Side-chain replacements in a minibinder against a Klebsiella CaiF/GrlA regulator

The target, a CaiF/GrlA family transcriptional regulator from Klebsiella: MQKPSKKPQPYKLPSEIEGTPYENAPLYLAVAYWAYLQKKAVTVSDVRKSFGISFRRASDLLEYLTEQGSKVVSAECFLLPQPTGCRLKRRAWRVSSLDNSFL

The starting minibinder, 93 residues long: GKEELKKAMIQFIEIAANEQGGGFEILLKNENPEKIVEKLIKESKTPEELLKKFKKLLKEYDDEQYSDEEFDRFNKFYLDALFEVIKKYFAQQ

The site was rich in basic side chains. Target helices contributed Val44, Ser45, Arg48, Lys49, Phe55, Arg56, Ser59 and Asp60, strands contributed Leu79 and Arg91, and loops contributed Ser54 and the stretch from Cys86 to Arg90. The starting binder met this surface with helices 1 and 5.

All structures were computer models, and the effects on binding were predicted from them rather than measured. Each step made one replacement in the incumbent, the best binder so far, and was judged against it.

Step 1 made p.Phe12Val in helix 1, and the predicted grip on the target loosened. Binder Phe12 had rested against target Leu88, whereas the valine variant could not be placed on the target reliably. A short, branched side chain may have covered the leucine less well. The starting design remained the incumbent.

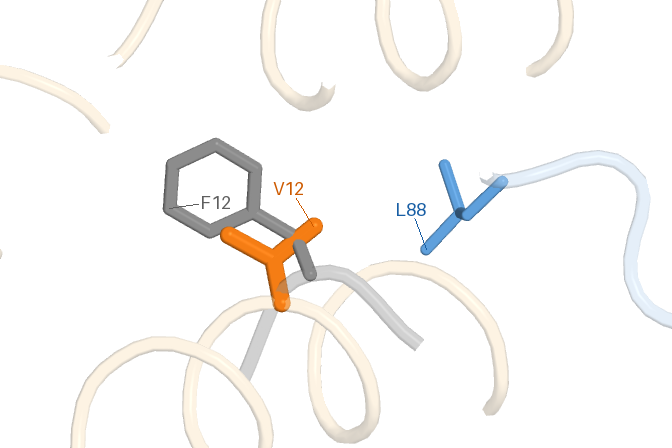
Close-up of p.Phe12Val beside target Leu88, with the old side chain gray, the new one orange and the target blue. Each close-up shows one of several predicted models, with close polar atoms joined by dashes; a bond that most other predictions lack is treated as absent in the text.

Step 2, p.Phe74Tyr in helix 5, was flagged for a possible large gain in predicted affinity. Binder Phe74 had lain against target Phe55 and Arg56. Tyrosine kept that packing, extended it to target Ser59 and Asp60, and hydrogen-bonded to Asp60. Its hydroxyl probably supplied a partner for the carboxylate while the ring went on covering the same surface. This variant became the incumbent.

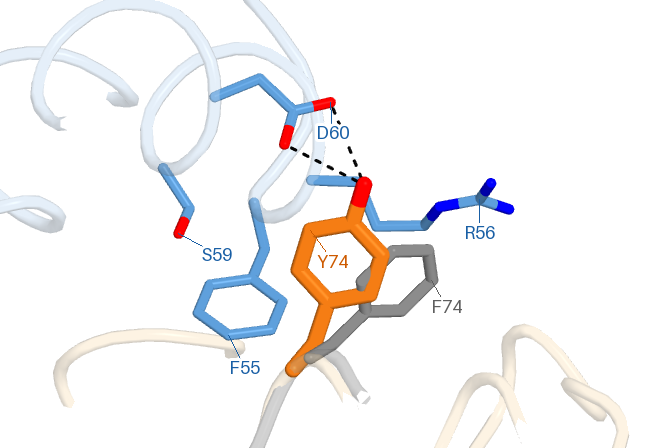
Close-up of p.Phe74Tyr with target Phe55, Arg56, Ser59 and Asp60.

In step 3, the p.Phe77His variant was predicted to bind less avidly than the incumbent. Like phenylalanine, histidine at this helix 5 position touched target Leu79 and Arg91, and it added a hydrogen bond to the backbone of target Lys89. Elsewhere, binder Gln11 lost its bond to the backbone of target Leu88. The new bond evidently did not offset the costs, and Phe77 stayed.

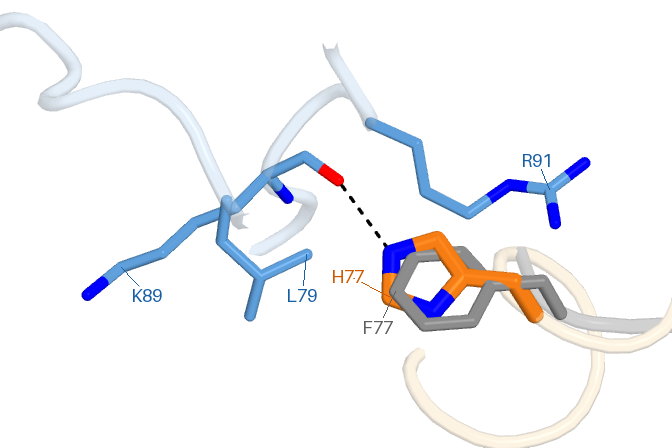
Close-up of p.Phe77His with target Leu79, Lys89 and Arg91.

After p.Ala8Met in step 4, the binder was expected to show a large loss in affinity. Ala8, in binder helix 1, had only grazed target Leu88, and with methionine no dependable bound arrangement emerged. The longer side chain may have crowded the target loop, since a residue with little contact can still have little room. Alanine was retained.

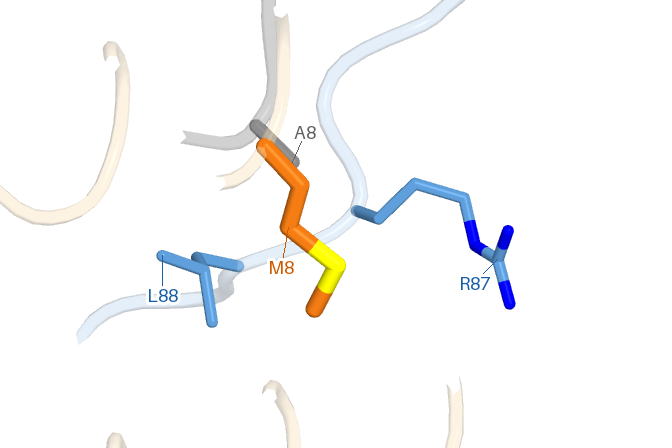
Close-up of p.Ala8Met with target Arg87 and Leu88.

Step 5 introduced p.Ile15Glu in helix 1, and the modelled grip loosened sharply. Binder Ile15 had packed against target Leu88 and Arg90, but the placement of the glutamate variant was uncertain. Although a nearby arginine might seem to invite an acid, the likely cost was lost hydrophobic packing and a charge pressed against leucine. Ile15 stayed.

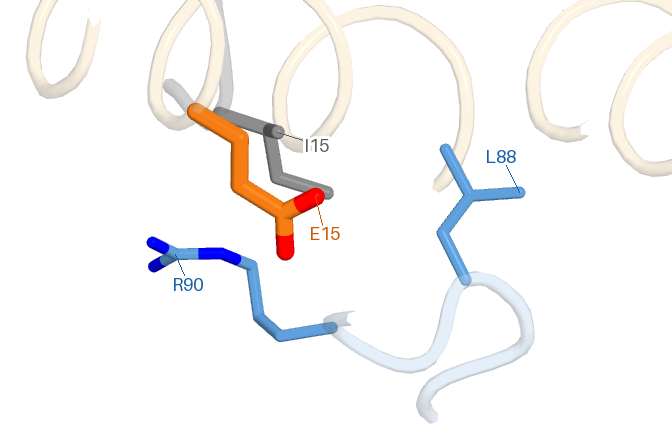
Close-up of p.Ile15Glu, superimposed on the earlier design's pose, with target Leu88 and Arg90.

Step 6, p.Arg73His in helix 5, registered as possibly neutral for predicted affinity. Binder Arg73 had made only glancing contact with target Asp60, and histidine found no consistent partner. Meanwhile binder Tyr66 came to rest on target Phe55. The arginine seemed to contribute little in this design, and the incumbent was unchanged.

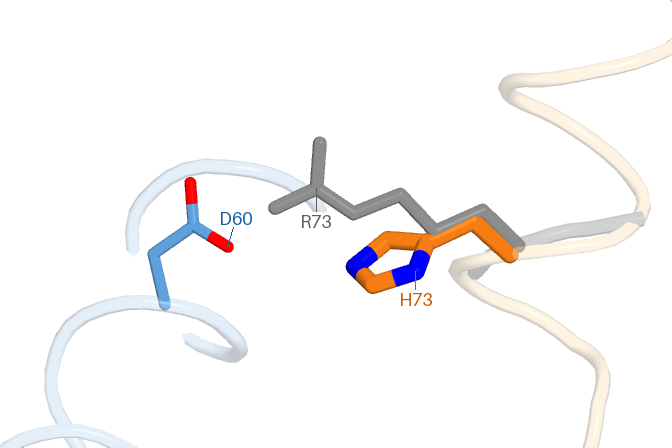
Close-up of p.Arg73His with target Asp60.

The p.Phe77Trp variant of step 7 was expected to bind less avidly than the incumbent. Tryptophan preserved the phenylalanine's contacts with target Leu79 and Arg91 and, as histidine had, bonded to the backbone of target Lys89. Burying a polar group carries a price that a hydrogen bond does not always repay, which may have applied to both rings. The variant was set aside.

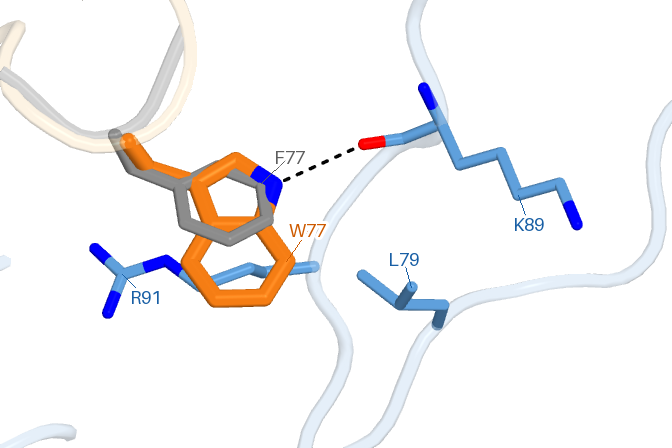
Close-up of p.Phe77Trp with target Leu79, Lys89 and Arg91.

After p.Phe12Met in step 8, computed affinity was on a par with the incumbent's. Methionine lay against target Leu88 just as phenylalanine had. Taken with the valine result, this suggested that binder position 12 needed hydrophobic reach more than an aromatic ring. The tie left Phe12 in place.

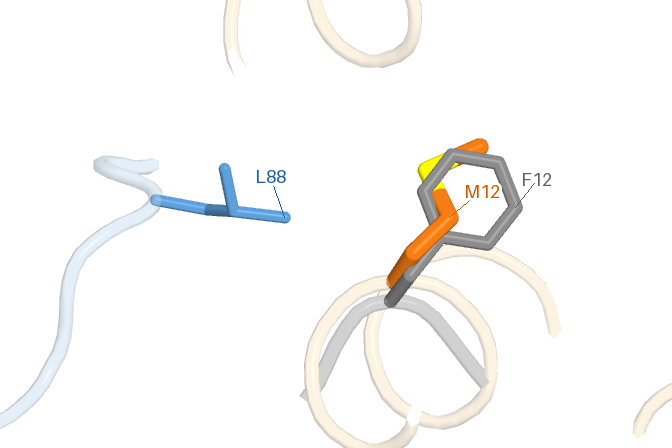
Close-up of p.Phe12Met with target Leu88.

Step 9 made p.Asn18His in helix 1, and the predicted hold on the target weakened. Binder Asn18 had hydrogen-bonded through its backbone to target Ser45 and Arg48, and through its side chain to target Arg90. Histidine kept the backbone bonds and leaned on Ser45 and Arg90, but lost the bond to Arg90. Packing was apparently a poor substitute for that polar contact, and the replacement was dropped.

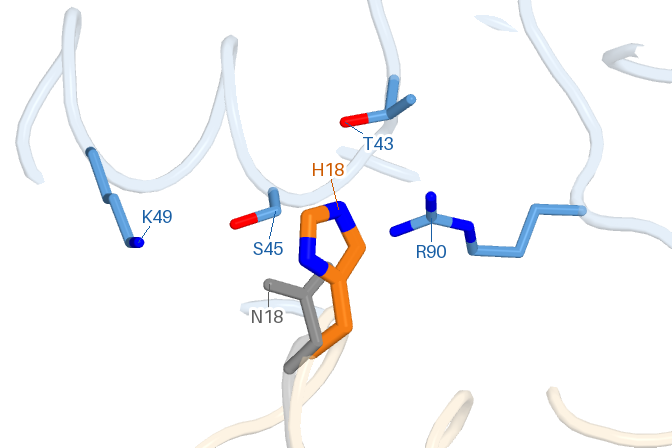
Close-up of p.Asn18His with target Thr43, Ser45, Lys49 and Arg90.

Step 10, p.Phe77Thr, was flagged as possibly making no difference to predicted affinity. The smaller threonine still touched target Arg91 but no longer reached target Leu79, while binder Glu19 gained a salt bridge to Arg91. Either the bridge compensated or the leucine contact had been worth little. The incumbent stood.

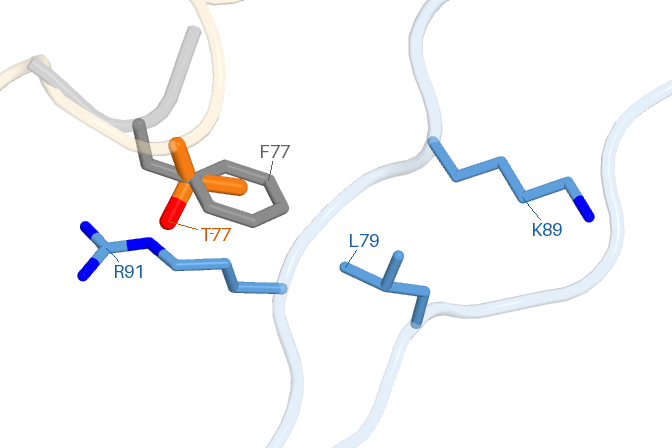
Close-up of p.Phe77Thr with target Leu79, Lys89 and Arg91.

In step 11, the p.Glu4Gly variant was predicted to bind about as well as the incumbent. Glu4, in binder helix 1, had packed against target Arg87 and formed a salt bridge with it, whereas glycine scarcely reached it. However, binder Lys88 also ceased to sit near that arginine, so relief of repulsion may have balanced the lost attraction. Glu4 was kept.

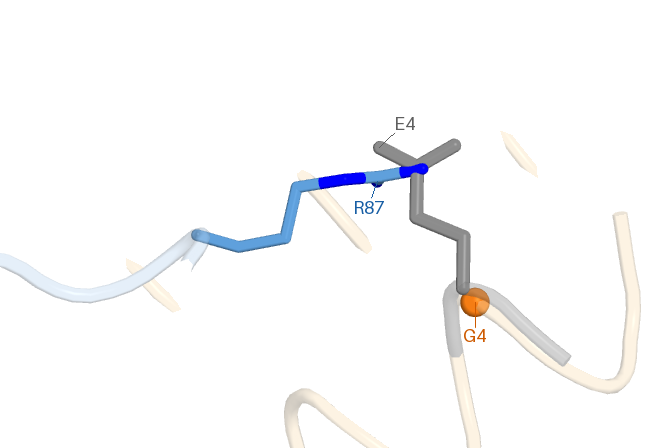
Close-up of p.Glu4Gly with target Arg87.

After p.Asn18Asp in step 12, the binder was expected to gain affinity. The backbone bonds to target Ser45 and Arg48 persisted. Where asparagine had hydrogen-bonded to target Arg90, aspartate formed salt bridges with target Lys49 and Arg90, packed against Arg90 and added a side-chain bond to Ser45. A negative charge with almost no change in shape plausibly suited this basic patch. The new incumbent carried Asp18 and Tyr74.

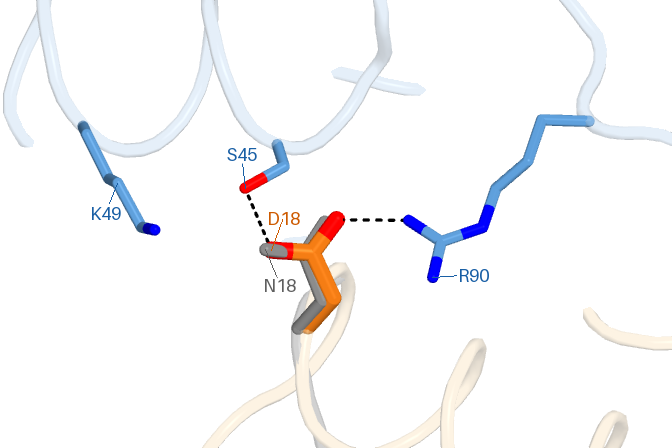
Close-up of p.Asn18Asp with target Ser45, Lys49 and Arg90.

Step 13 repeated p.Phe77His on this incumbent, and the modelled grip neither tightened nor loosened. Histidine kept contact with target Arg91 but not Leu79, and this time made no bond to target Lys89. Binder Glu19 left target Val44, and binder Tyr78 lost its bond to the Arg91 backbone. These contacts did not explain why the replacement was now tolerated. It was not carried forward.

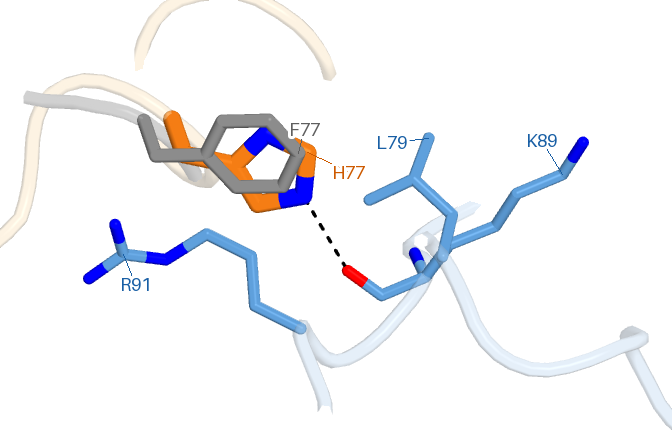
Close-up of p.Phe77His with target Leu79, Lys89 and Arg91.

Step 14, p.Tyr74Arg, was flagged for a possible loss of predicted affinity. Arginine still lay against target Phe55 and Arg56 and exchanged the tyrosine's hydrogen bond for a salt bridge to target Asp60. It gave up packing with target Ser59 and Asp60 and brought positive charge near Arg56, while binder Arg73 lost the bridge it had by then made to Asp60. These costs probably outweighed the new pairing, and Tyr74 stayed.

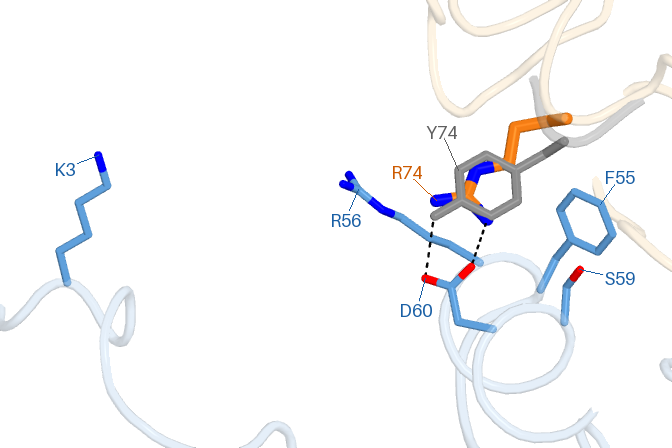
Close-up of p.Tyr74Arg with target Lys3, Phe55, Arg56, Ser59 and Asp60.

Step 15 returned to p.Phe12Val, and the variant was predicted to bind far less avidly than the incumbent. Valine did touch target Leu88, as phenylalanine had, but other contacts shifted. Binder Gln11 lost its bond to the Leu88 backbone, binder Tyr78 left target Arg90, and binder Glu19 traded target Val44 for packing and a salt bridge with Arg90. The shorter side chain may have altered how helix 1 was seated. Phe12 was retained.

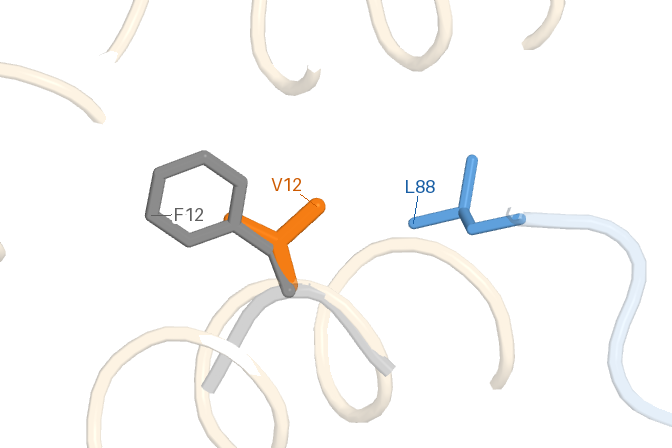
Close-up of p.Phe12Val with target Leu88.

After p.Tyr66Phe in step 16, computed affinity rose above the incumbent's. Tyr66, in a binder loop, had rested on target Arg56, and phenylalanine covered target Phe55 as well. Nearby, binder Glu64 gained packing against Phe55 and hydrogen bonds to the backbone of Phe55 and Arg56, although binder Arg73 lost its bridge to target Asp60. Removing the hydroxyl perhaps let the loop settle closer. Phe66 joined Asp18 and Tyr74 in the incumbent.

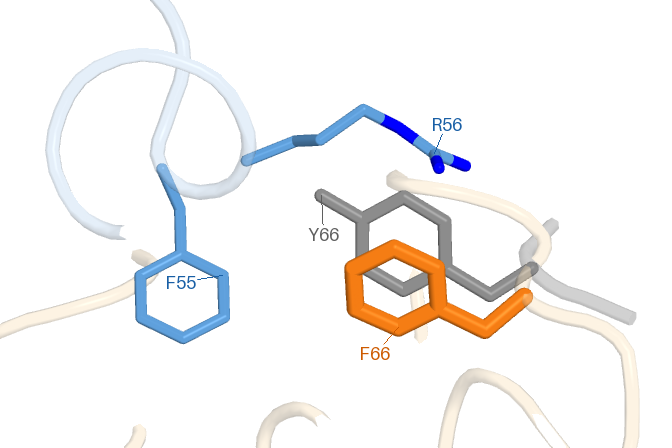
Close-up of p.Tyr66Phe with target Phe55 and Arg56.

Step 17 made p.Tyr74Ser, and the predicted grip loosened greatly. Serine touched only target Phe55, giving up the tyrosine's contacts with target Arg56, Ser59 and Asp60. Binder Glu64 also lost its packing and its bonds to the target backbone. A hydroxyl seemed of little use without a ring to fill the space and carry it to Asp60. The incumbent stood.

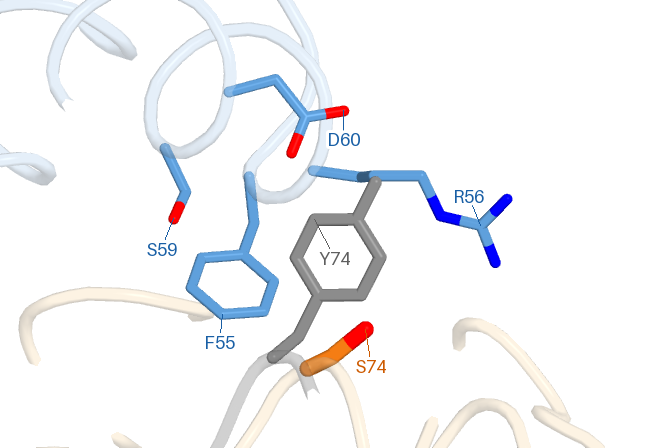
Close-up of p.Tyr74Ser with target Phe55, Arg56, Ser59 and Asp60.

Step 18, p.Gln11Trp in helix 1, registered as a possible loss of predicted affinity. Both side chains packed against target Cys86 and Leu88. With tryptophan present, binder Ile15 lost contact with Leu88, while binder Tyr78 gained packing against target Arg91. The bulky ring may have disturbed a neighbour's more useful contact, and Gln11 was kept.

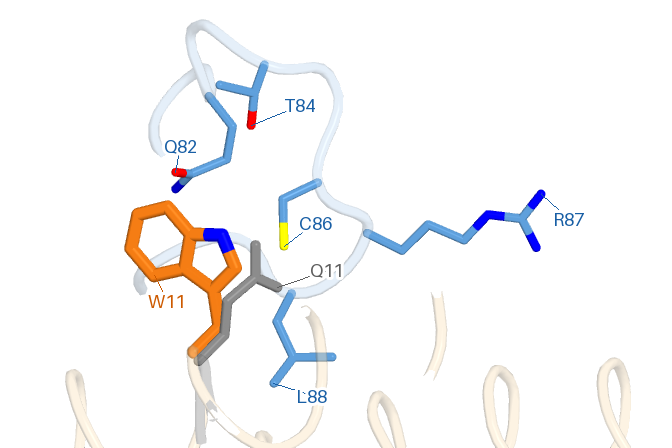
Close-up of p.Gln11Trp with target Gln82, Thr84, Cys86, Arg87 and Leu88.

The best design of the series combined p.Asn18Asp, p.Tyr66Phe and p.Phe74Tyr. It ranked far above the start in predicted binding, and its interface was modelled with confidence.

Its sequence: GKEELKKAMIQFIEIAADEQGGGFEILLKNENPEKIVEKLIKESKTPEELLKKFKKLLKEYDDEQFSDEEFDRYNKFYLDALFEVIKKYFAQQ

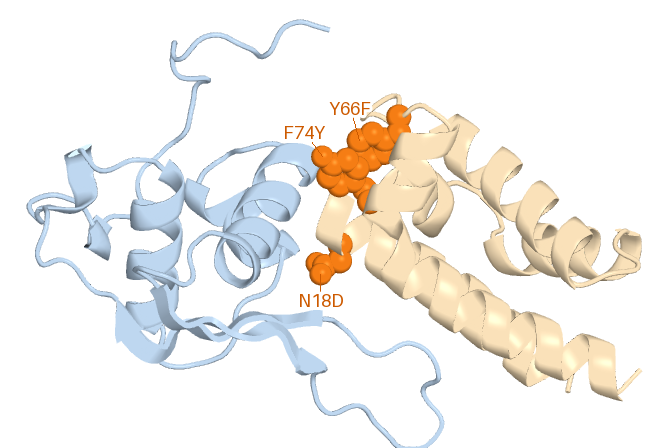
The whole final complex, with the target pale blue, the binder pale orange and the side chains that differ from the start as orange spheres.

Against this target, the predictions favored tyrosine at binder position 74, with its ring on target Phe55 and Arg56 and its hydroxyl reaching Asp60. Phenylalanine, arginine and serine all fell short there, whereas at binder position 66 phenylalanine was preferred to tyrosine. At binder position 18 they favored aspartate, a compact acid facing target Ser45, Lys49 and Arg90, over asparagine or histidine.

Around target Leu88, the predictions favored a binder with a small Ala8, Gln11 rather than tryptophan, phenylalanine or methionine at position 12, and a hydrophobic Ile15. Methionine at 8, valine at 12 and glutamate at 15 were the choices most to avoid in this region. Binder positions 4 and 73 tolerated the replacements tried. Position 77 accepted threonine as well as phenylalanine, disfavored tryptophan, and tolerated histidine in only one background. Overall, the predictions rewarded new polar contacts where they came with little change in side-chain shape and left the existing packing intact.